# Changing a nanobody against a bacterial EthD domain-containing protein

The target is a bacterial EthD domain-containing protein: MMVKLVAIYRKPEDIDAFDKHYFEVHGPLAEKMPGLIKMEVSKIYGTPMGESDLHLMAEMYFESKEALTEALSSSEGRAAGKDLRGFAGPIVSMHFAEVV

The starting nanobody, numbered sequentially along its chain, is: EVQLVESGGGVVQPGRSLRLSCAASGFTFSSYRMHWVRQAPGKGLEWIGNINKGGTAYYNPSLKSLVTISRDDSTNTLYLQMNSLRAEDTAIYYCARLIFLILGGPPTDGEGNYWGKGTLVTVSS

The two are predicted to dock like this:
Amino acid sequence: MMVKLVAIYRKPEDIDAFDKHYFEVHGPLAEKMPGLIKMEVSKIYGTPMGESDLHLMAEMYFESKEALTEALSSSEGRAAGKDLRGFAGPIVSMHFAEVV
Amino acid sequence: EVQLVESGGGVVQPGRSLRLSCAASGFTFSSYRMHWVRQAPGKGLEWIGNINKGGTAYYNPSLKSLVTISRDDSTNTLYLQMNSLRAEDTAIYYCARLIFLILGGPPTDGEGNYWGKGTLVTVSS
């Protein structure tokens, strides 16, 4: 059963600095995780009720819960996690989801 | 410079098979995950699948029974085998080296993403 790791980011104080780091540094680190199938990135532009306090959503796909756990425990996963905490710790939420 | 050149497209009859090739140059091909993506007329990008540097392939579930992705690291070539082609498989097929799979907009290089120019497959009687 395919699963995904979902990262959702609130609007950062400096959007341009956040985007530069995300796309130039964090994304490449995350892409190296073993077992990663694909990484989809979306910019959040609003809600049905108006503006959103969210900025960006990343969905990282893995073939199983076990594969996702192994990826997060790998040296590549740990490097991505360390980078994440450094530039986005206060604004990121992380979620595990099953693709149904 | 990174270059990806697809070939093997053309007009084919429904029910036939077709193998697409992608010649890669300008980087160490064997060290990268490679993707196939297609775009049907008037539609957005559709991810077909990828193949890891270890040779394991993963597929879009809706296409899994129709396609096979393989790679030959000795010739820096990525392959897409398509079987039992249908009119709805008419599309431009892209070879890509991607960090991010961005579903909105055109296949655009940047942010570590590199795309081929695409090869057109038309499935028509």

None of these binders has been made or tested, so every structure and outcome is a prediction.

## Trial 1: G105S and E111Y

What happens when the binder's CDR3 loop takes G105S and E111Y? G105 has no stable contact with the target, while E111 rests against the target's helical F23.

The pair is expected to help, and this design becomes the reference for further changes. S105 still makes no lasting contact, but Y111 meets target F23 and E24. An aromatic ring probably suits F23 better than a charged carboxylate does, though the serine may also contribute.

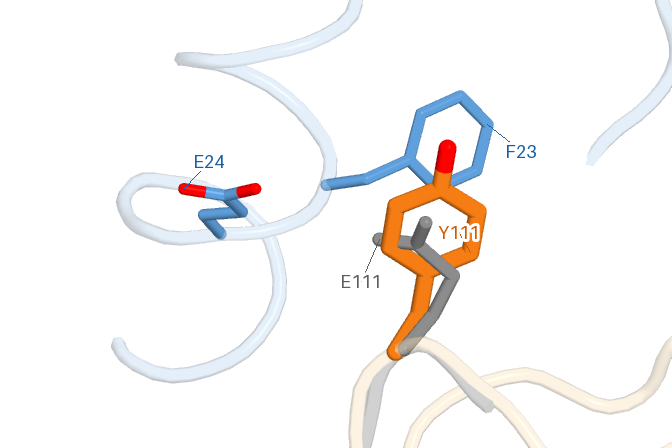
E111Y beside target F23 and E24, with the old side chain in gray, the new one in orange and target residues in blue. Throughout, dashed lines are the polar contacts of just the one model drawn; the text goes by what most predictions agree on, which may be fewer bonds.

## Trial 2: F100L and L101Y

How does CDR3 respond to F100L and L101Y? F100 nestles between a target helix (Y22, F23, G27) and strand (M39, V41). L101 lies against target K38 and E40 and forms a backbone-to-backbone hydrogen bond with M39.

The variant is far inferior by the score and is dropped. It cannot be placed reliably on the target. Leucine may underfill the phenylalanine's space, or tyrosine may crowd the strand.

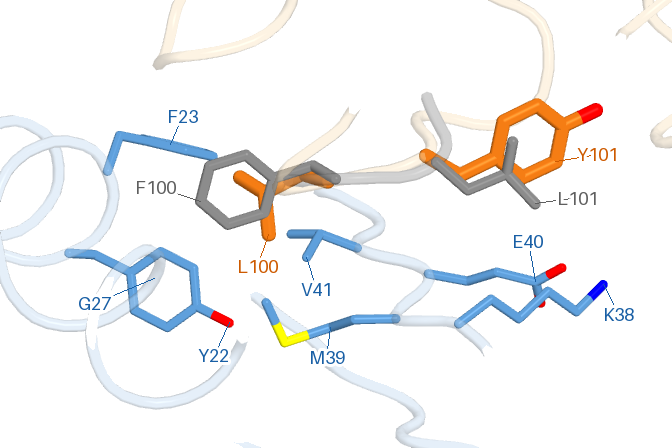
F100L and L101Y with target Y22, F23, G27 and K38 through V41.

## Trial 3: N52L and F100R

What about N52L in CDR2 together with F100R? N52 only grazes target L36, whereas F100 occupies the largely nonpolar patch between helix and strand.

This combination is computed to be strongly unfavorable, so the reference stays. No dependable binding geometry emerges. Burying a charged arginine among nonpolar side chains is a plausible cost, although N52L could share the blame.

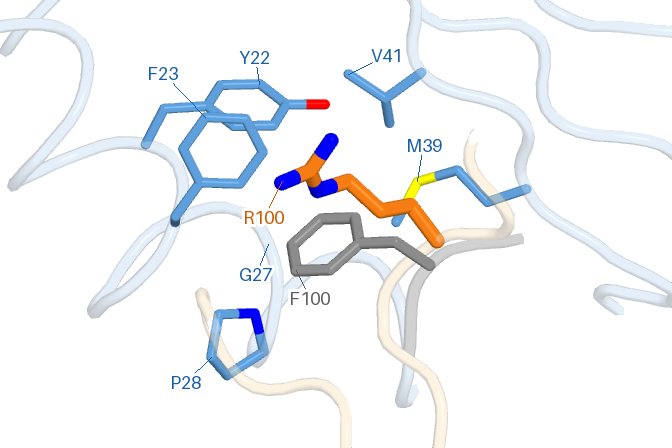
F100R among target Y22, F23, G27, P28, M39 and V41.

## Trial 4: L101I and T108I

Do two isoleucines in CDR3, L101I and T108I, make a difference? L101 runs along target K38, M39 and E40, and T108 has no regular partner on the target.

By the score the result is about level, and the reference is kept. I101 preserves the leucine's contacts and adds a backbone hydrogen bond to target V41, while I108 stays unengaged. Isoleucine generally suits strand pairing, but the added bond brings no evident net gain.

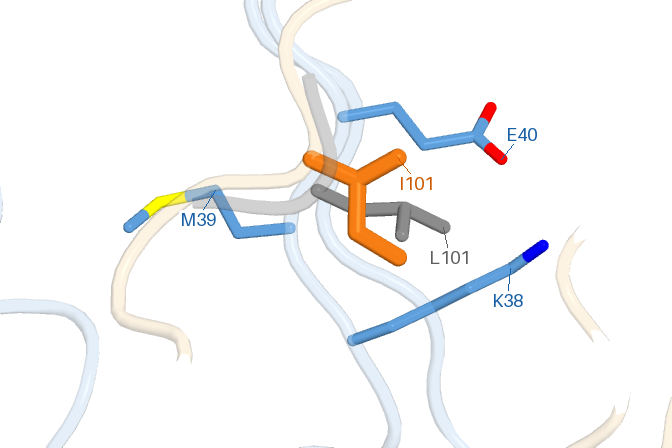
L101I alongside target K38, M39 and E40.

## Trial 5: F100I and L103G

Where do F100I and L103G lead? The F100 ring reaches both the target's helix and its strand, while L103, further along CDR3, brushes target E40.

Together they are expected to hurt badly, and neither is retained. The binder's placement becomes uncertain. Isoleucine is nonpolar but may be a poor substitute for a broad, flat ring, and glycine could loosen the loop.

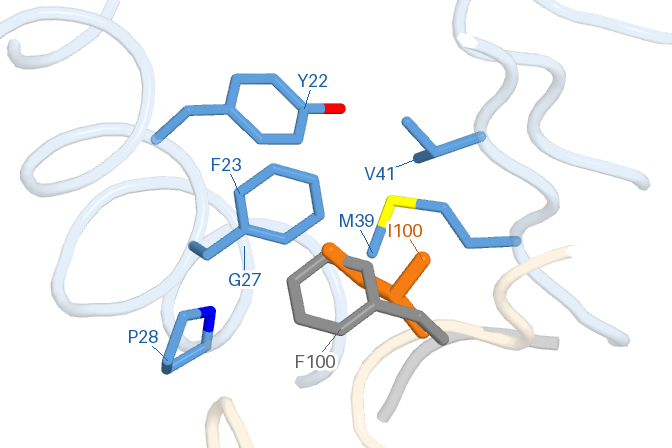
F100I with target Y22, F23, G27, P28, M39 and V41.

## Trial 6: Y58R and F100Y

What comes of pairing Y58R with F100Y? Y58, in CDR2, leans on target I37 and E63. F100 touches target Y22, F23, G27, M39 and V41.

By the score, this design is far inferior to the reference, which stands. R58 keeps I37 and forms a salt bridge with E63. Y100 hydrogen-bonds to the backbone of target F23 but loses Y22. The new polar contacts may not repay the lost aromatic packing and the cost of burying a hydroxyl.

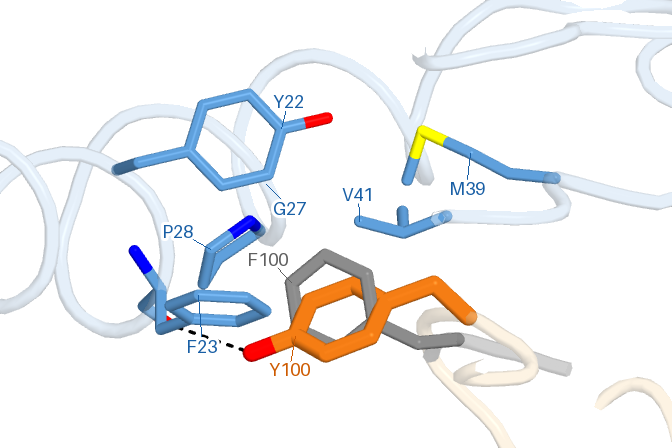
F100Y surrounded by target Y22, F23, G27, P28, M39 and V41.

## Trial 7: I102Y and G104D

How do I102Y and G104D fare? Both positions lie in CDR3, and neither original residue holds a consistent contact with the target.

The changes are computed to be highly unfavorable and are discarded. Y102 reaches target V41, while D104 finds no stable partner. These contacts do not explain the loss, though replacing a flexible glycine might distort the loop.

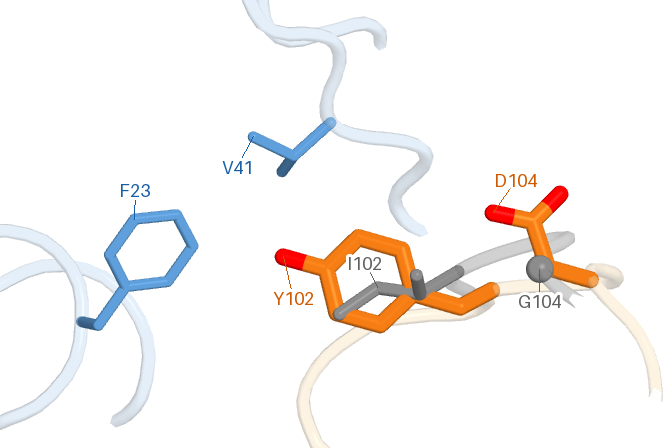
I102Y and G104D with target F23 and V41.

## Trial 8: H35G and N50I

What if the binder takes H35G in CDR1 and N50I in CDR2? H35 makes only glancing contact with target I37, and N50 hydrogen-bonds to that residue's backbone.

This pair is expected to hurt severely, leaving the reference in place. The model finds no convincing way to seat the variant. An isoleucine side chain cannot supply the asparagine's hydrogen bond, and glycine may leave a cavity in the binder, so either could be responsible.

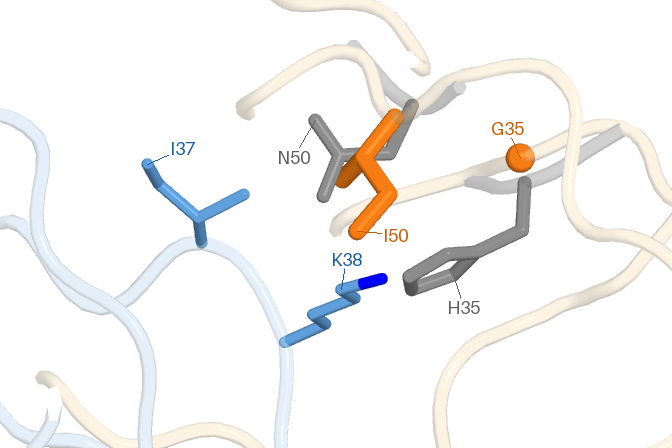
N50I and H35G near target I37 and K38, with the variant laid onto the earlier design's pose.

## Trial 9: A57T and L101V

What is the effect of A57T and L101V? A57, in CDR2, has no persistent target contact. L101 pairs its backbone with target M39 and touches K38 and E40.

The variant is superior by the score and becomes the reference. V101 retains the M39 hydrogen bond and the E40 contact but gives up K38, and T57 remains unengaged. Valine's preference for extended backbones may help, yet the similarly branched isoleucine brings no gain in trial 4, so T57 may matter too.

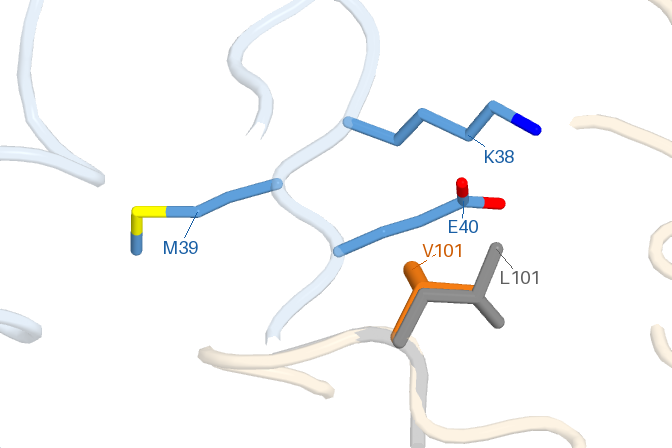
L101V next to target K38, M39 and E40.

## Trial 10: R33A and F100Y

How does R33A combine with F100Y? R33, in CDR1, forms a salt bridge with target E31 and hydrogen-bonds to the backbones of E31 and L36. F100 fills its site between helix and strand.

The combination is computed to be unfavorable and is not carried forward. A33 loses the arginine's contacts, and Y100 again gains a bond to the target's F23 backbone while losing Y22. Both losses plausibly count against the design.

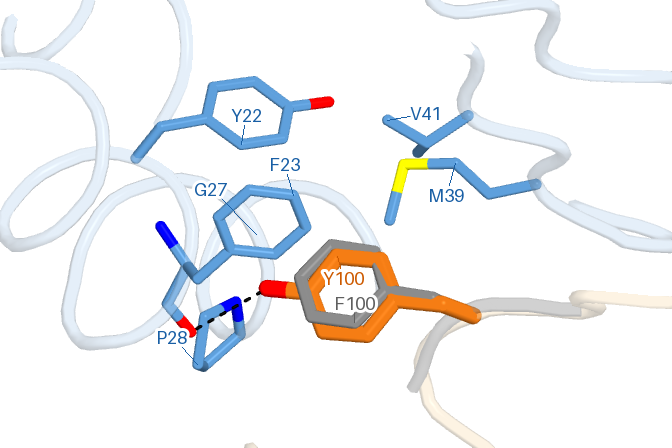
F100Y set against target Y22, F23, G27, P28, M39 and V41.

## Trial 11: H35Y and L98R

What do the larger side chains of H35Y and L98R do? In the current reference, H35 has no firm target contact, and L98 in CDR3 just skims target E31.

They are expected to hurt greatly, and the reference holds. With no trustworthy pose, there is no evidence that R98 pairs with E31. The extra bulk may disturb the binder's own packing at the base of its loops.

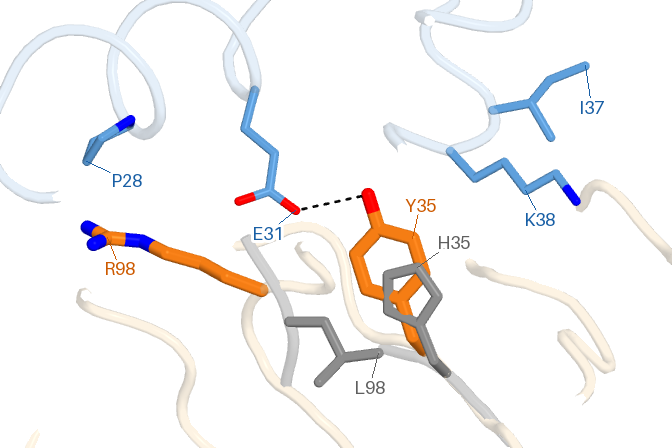
H35Y and L98R with target P28, E31, I37 and K38.

## Trial 12: K53P and D109N

Does it matter if CDR2 takes K53P and CDR3 takes D109N? Neither K53 nor D109 engages the target in a sustained way.

The pair is computed to be favorable, and both changes join the reference. P53 and N109 also lack stable contacts, so the interface offers no direct explanation. Proline might stiffen CDR2 in a useful shape, but that is conjecture.

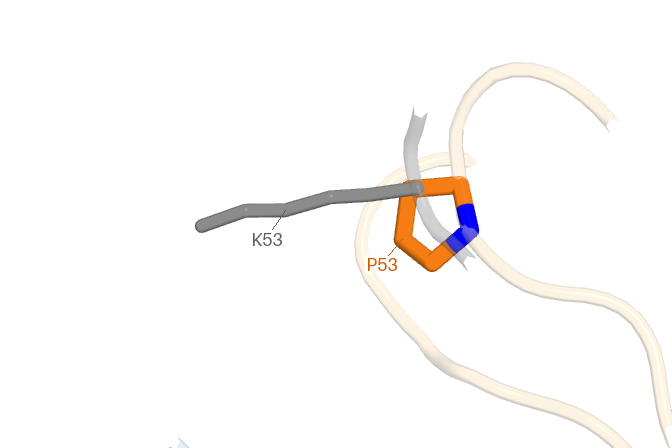
K53P, with no target residue near enough to be drawn.

## Trial 13: Y58H and I102Y

What follows from Y58H with I102Y? Y58 spans target I37 and E63, while I102 now lightly touches target V41.

This design is inferior by the score and is set aside. H58 holds I37 but loses E63, and Y102 settles against target F23. The smaller histidine may cover its site less well, although I102Y also features in an earlier losing pair.

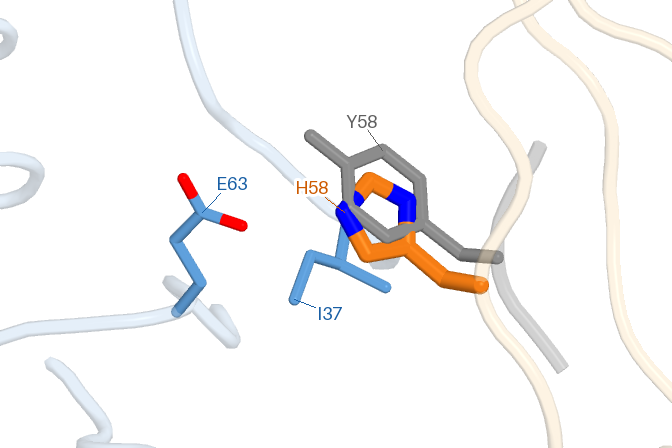
Y58H beside target I37 and E63.

## Trial 14: Y58R and Y111I

How does the binder take to Y58R and Y111I? Y58 sits against target I37 and E63, and Y111 against target F23.

Replacing both tyrosines is computed to be very unfavorable, so they stay. The variant's position on the target is unresolved. Arginine and isoleucine may each lack the flat surface that these sites seem to prefer.

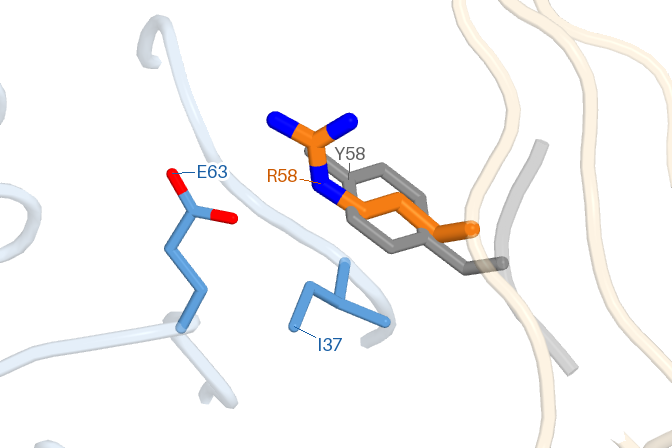
Y58R with target I37 and E63.

## Trial 15: Y58M and F100Y

And if Y58M accompanies F100Y? Y58 covers target I37 and E63, while F100 contacts target Y22, F23, G27, M39 and V41.

The score puts this variant far inferior to the reference, which is unchanged. No credible pose is found. The hydroxyl at binder position 100 may again fit poorly, and flexible methionine may be a weak stand-in for a ring.

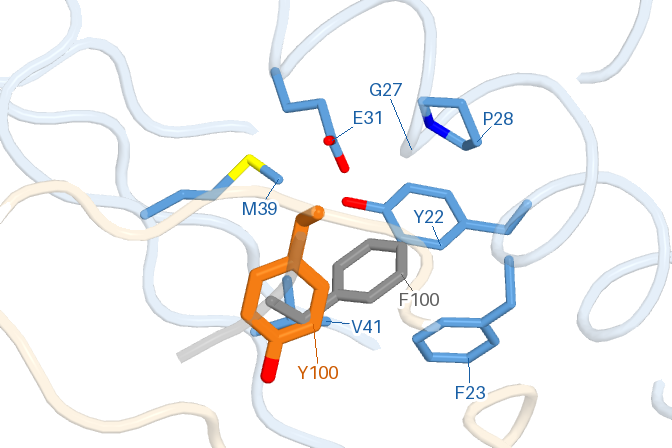
F100Y amid target Y22, F23, G27, P28, E31, M39 and V41.

## Trial 16: R33S and Y111L

What results from R33S and Y111L? R33 makes a salt bridge to target E31 and a hydrogen bond to the L36 backbone, and Y111 rests on target F23.

These changes are expected to hurt substantially and are not adopted. The modelled complex is too uncertain to show new contacts. Serine is short and uncharged, so it cannot reproduce the salt bridge, and leucine may match F23 less well than tyrosine.

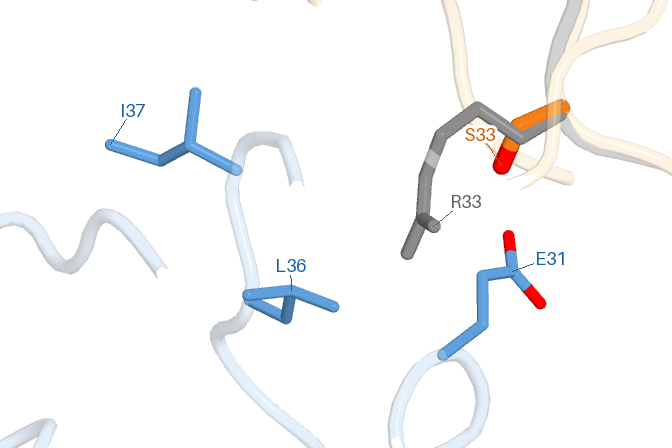
R33S near target E31, L36 and I37, with the variant overlaid on the earlier design's pose.

## The design with K53P, A57T, L101V, G105S, D109N and E111Y

The best design overall comes from trial 12 and includes the changes from trials 1 and 9. It is far superior to the start by the score, and its interface is predicted with confidence.

Its sequence is: EVQLVESGGGVVQPGRSLRLSCAASGFTFSSYRMHWVRQAPGKGLEWIGNINPGGTTYYNPSLKSLVTISRDDSTNTLYLQMNSLRAEDTAIYYCARLIFVILGSPPTNGYGNYWGKGTLVTVSS

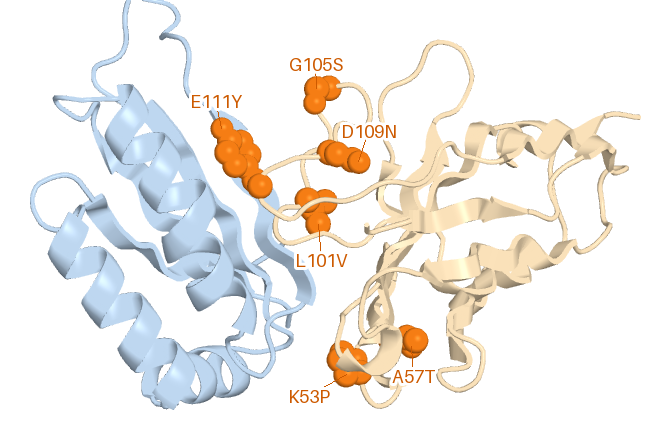
The whole final complex, with the target in pale blue, the binder in pale orange and side chains that differ from the start as orange spheres.

## What this target wants from a binder

The predictions favor phenylalanine at binder position 100, between the target's helical Y22, F23 and G27 and its strand residues M39 and V41. Every variant with leucine, isoleucine, arginine or tyrosine there loses ground. Changes always come in pairs, however, so preferences at single positions are inferences.

Beside that ring, binder I99 covers target P28 and E31, and position 101 pairs its backbone with target M39. A modest aliphatic side chain suits position 101, with valine in the best design. Tyrosines are favored at binder position 58, against target I37 and E63, and at 111, against target F23. The framework's W47 lies on target K38 but is never varied.

Among polar contacts, the predictions favor keeping binder R33, which reaches target E31 and the L36 backbone, and binder N50, which bonds to the target's I37 backbone. They argue against shortening R33 or giving up those aromatic side chains, even for a new hydrogen bond or salt bridge. They also suggest care at binder positions 35, 98 and 102 to 104, which touch the target little but may support the loops that do.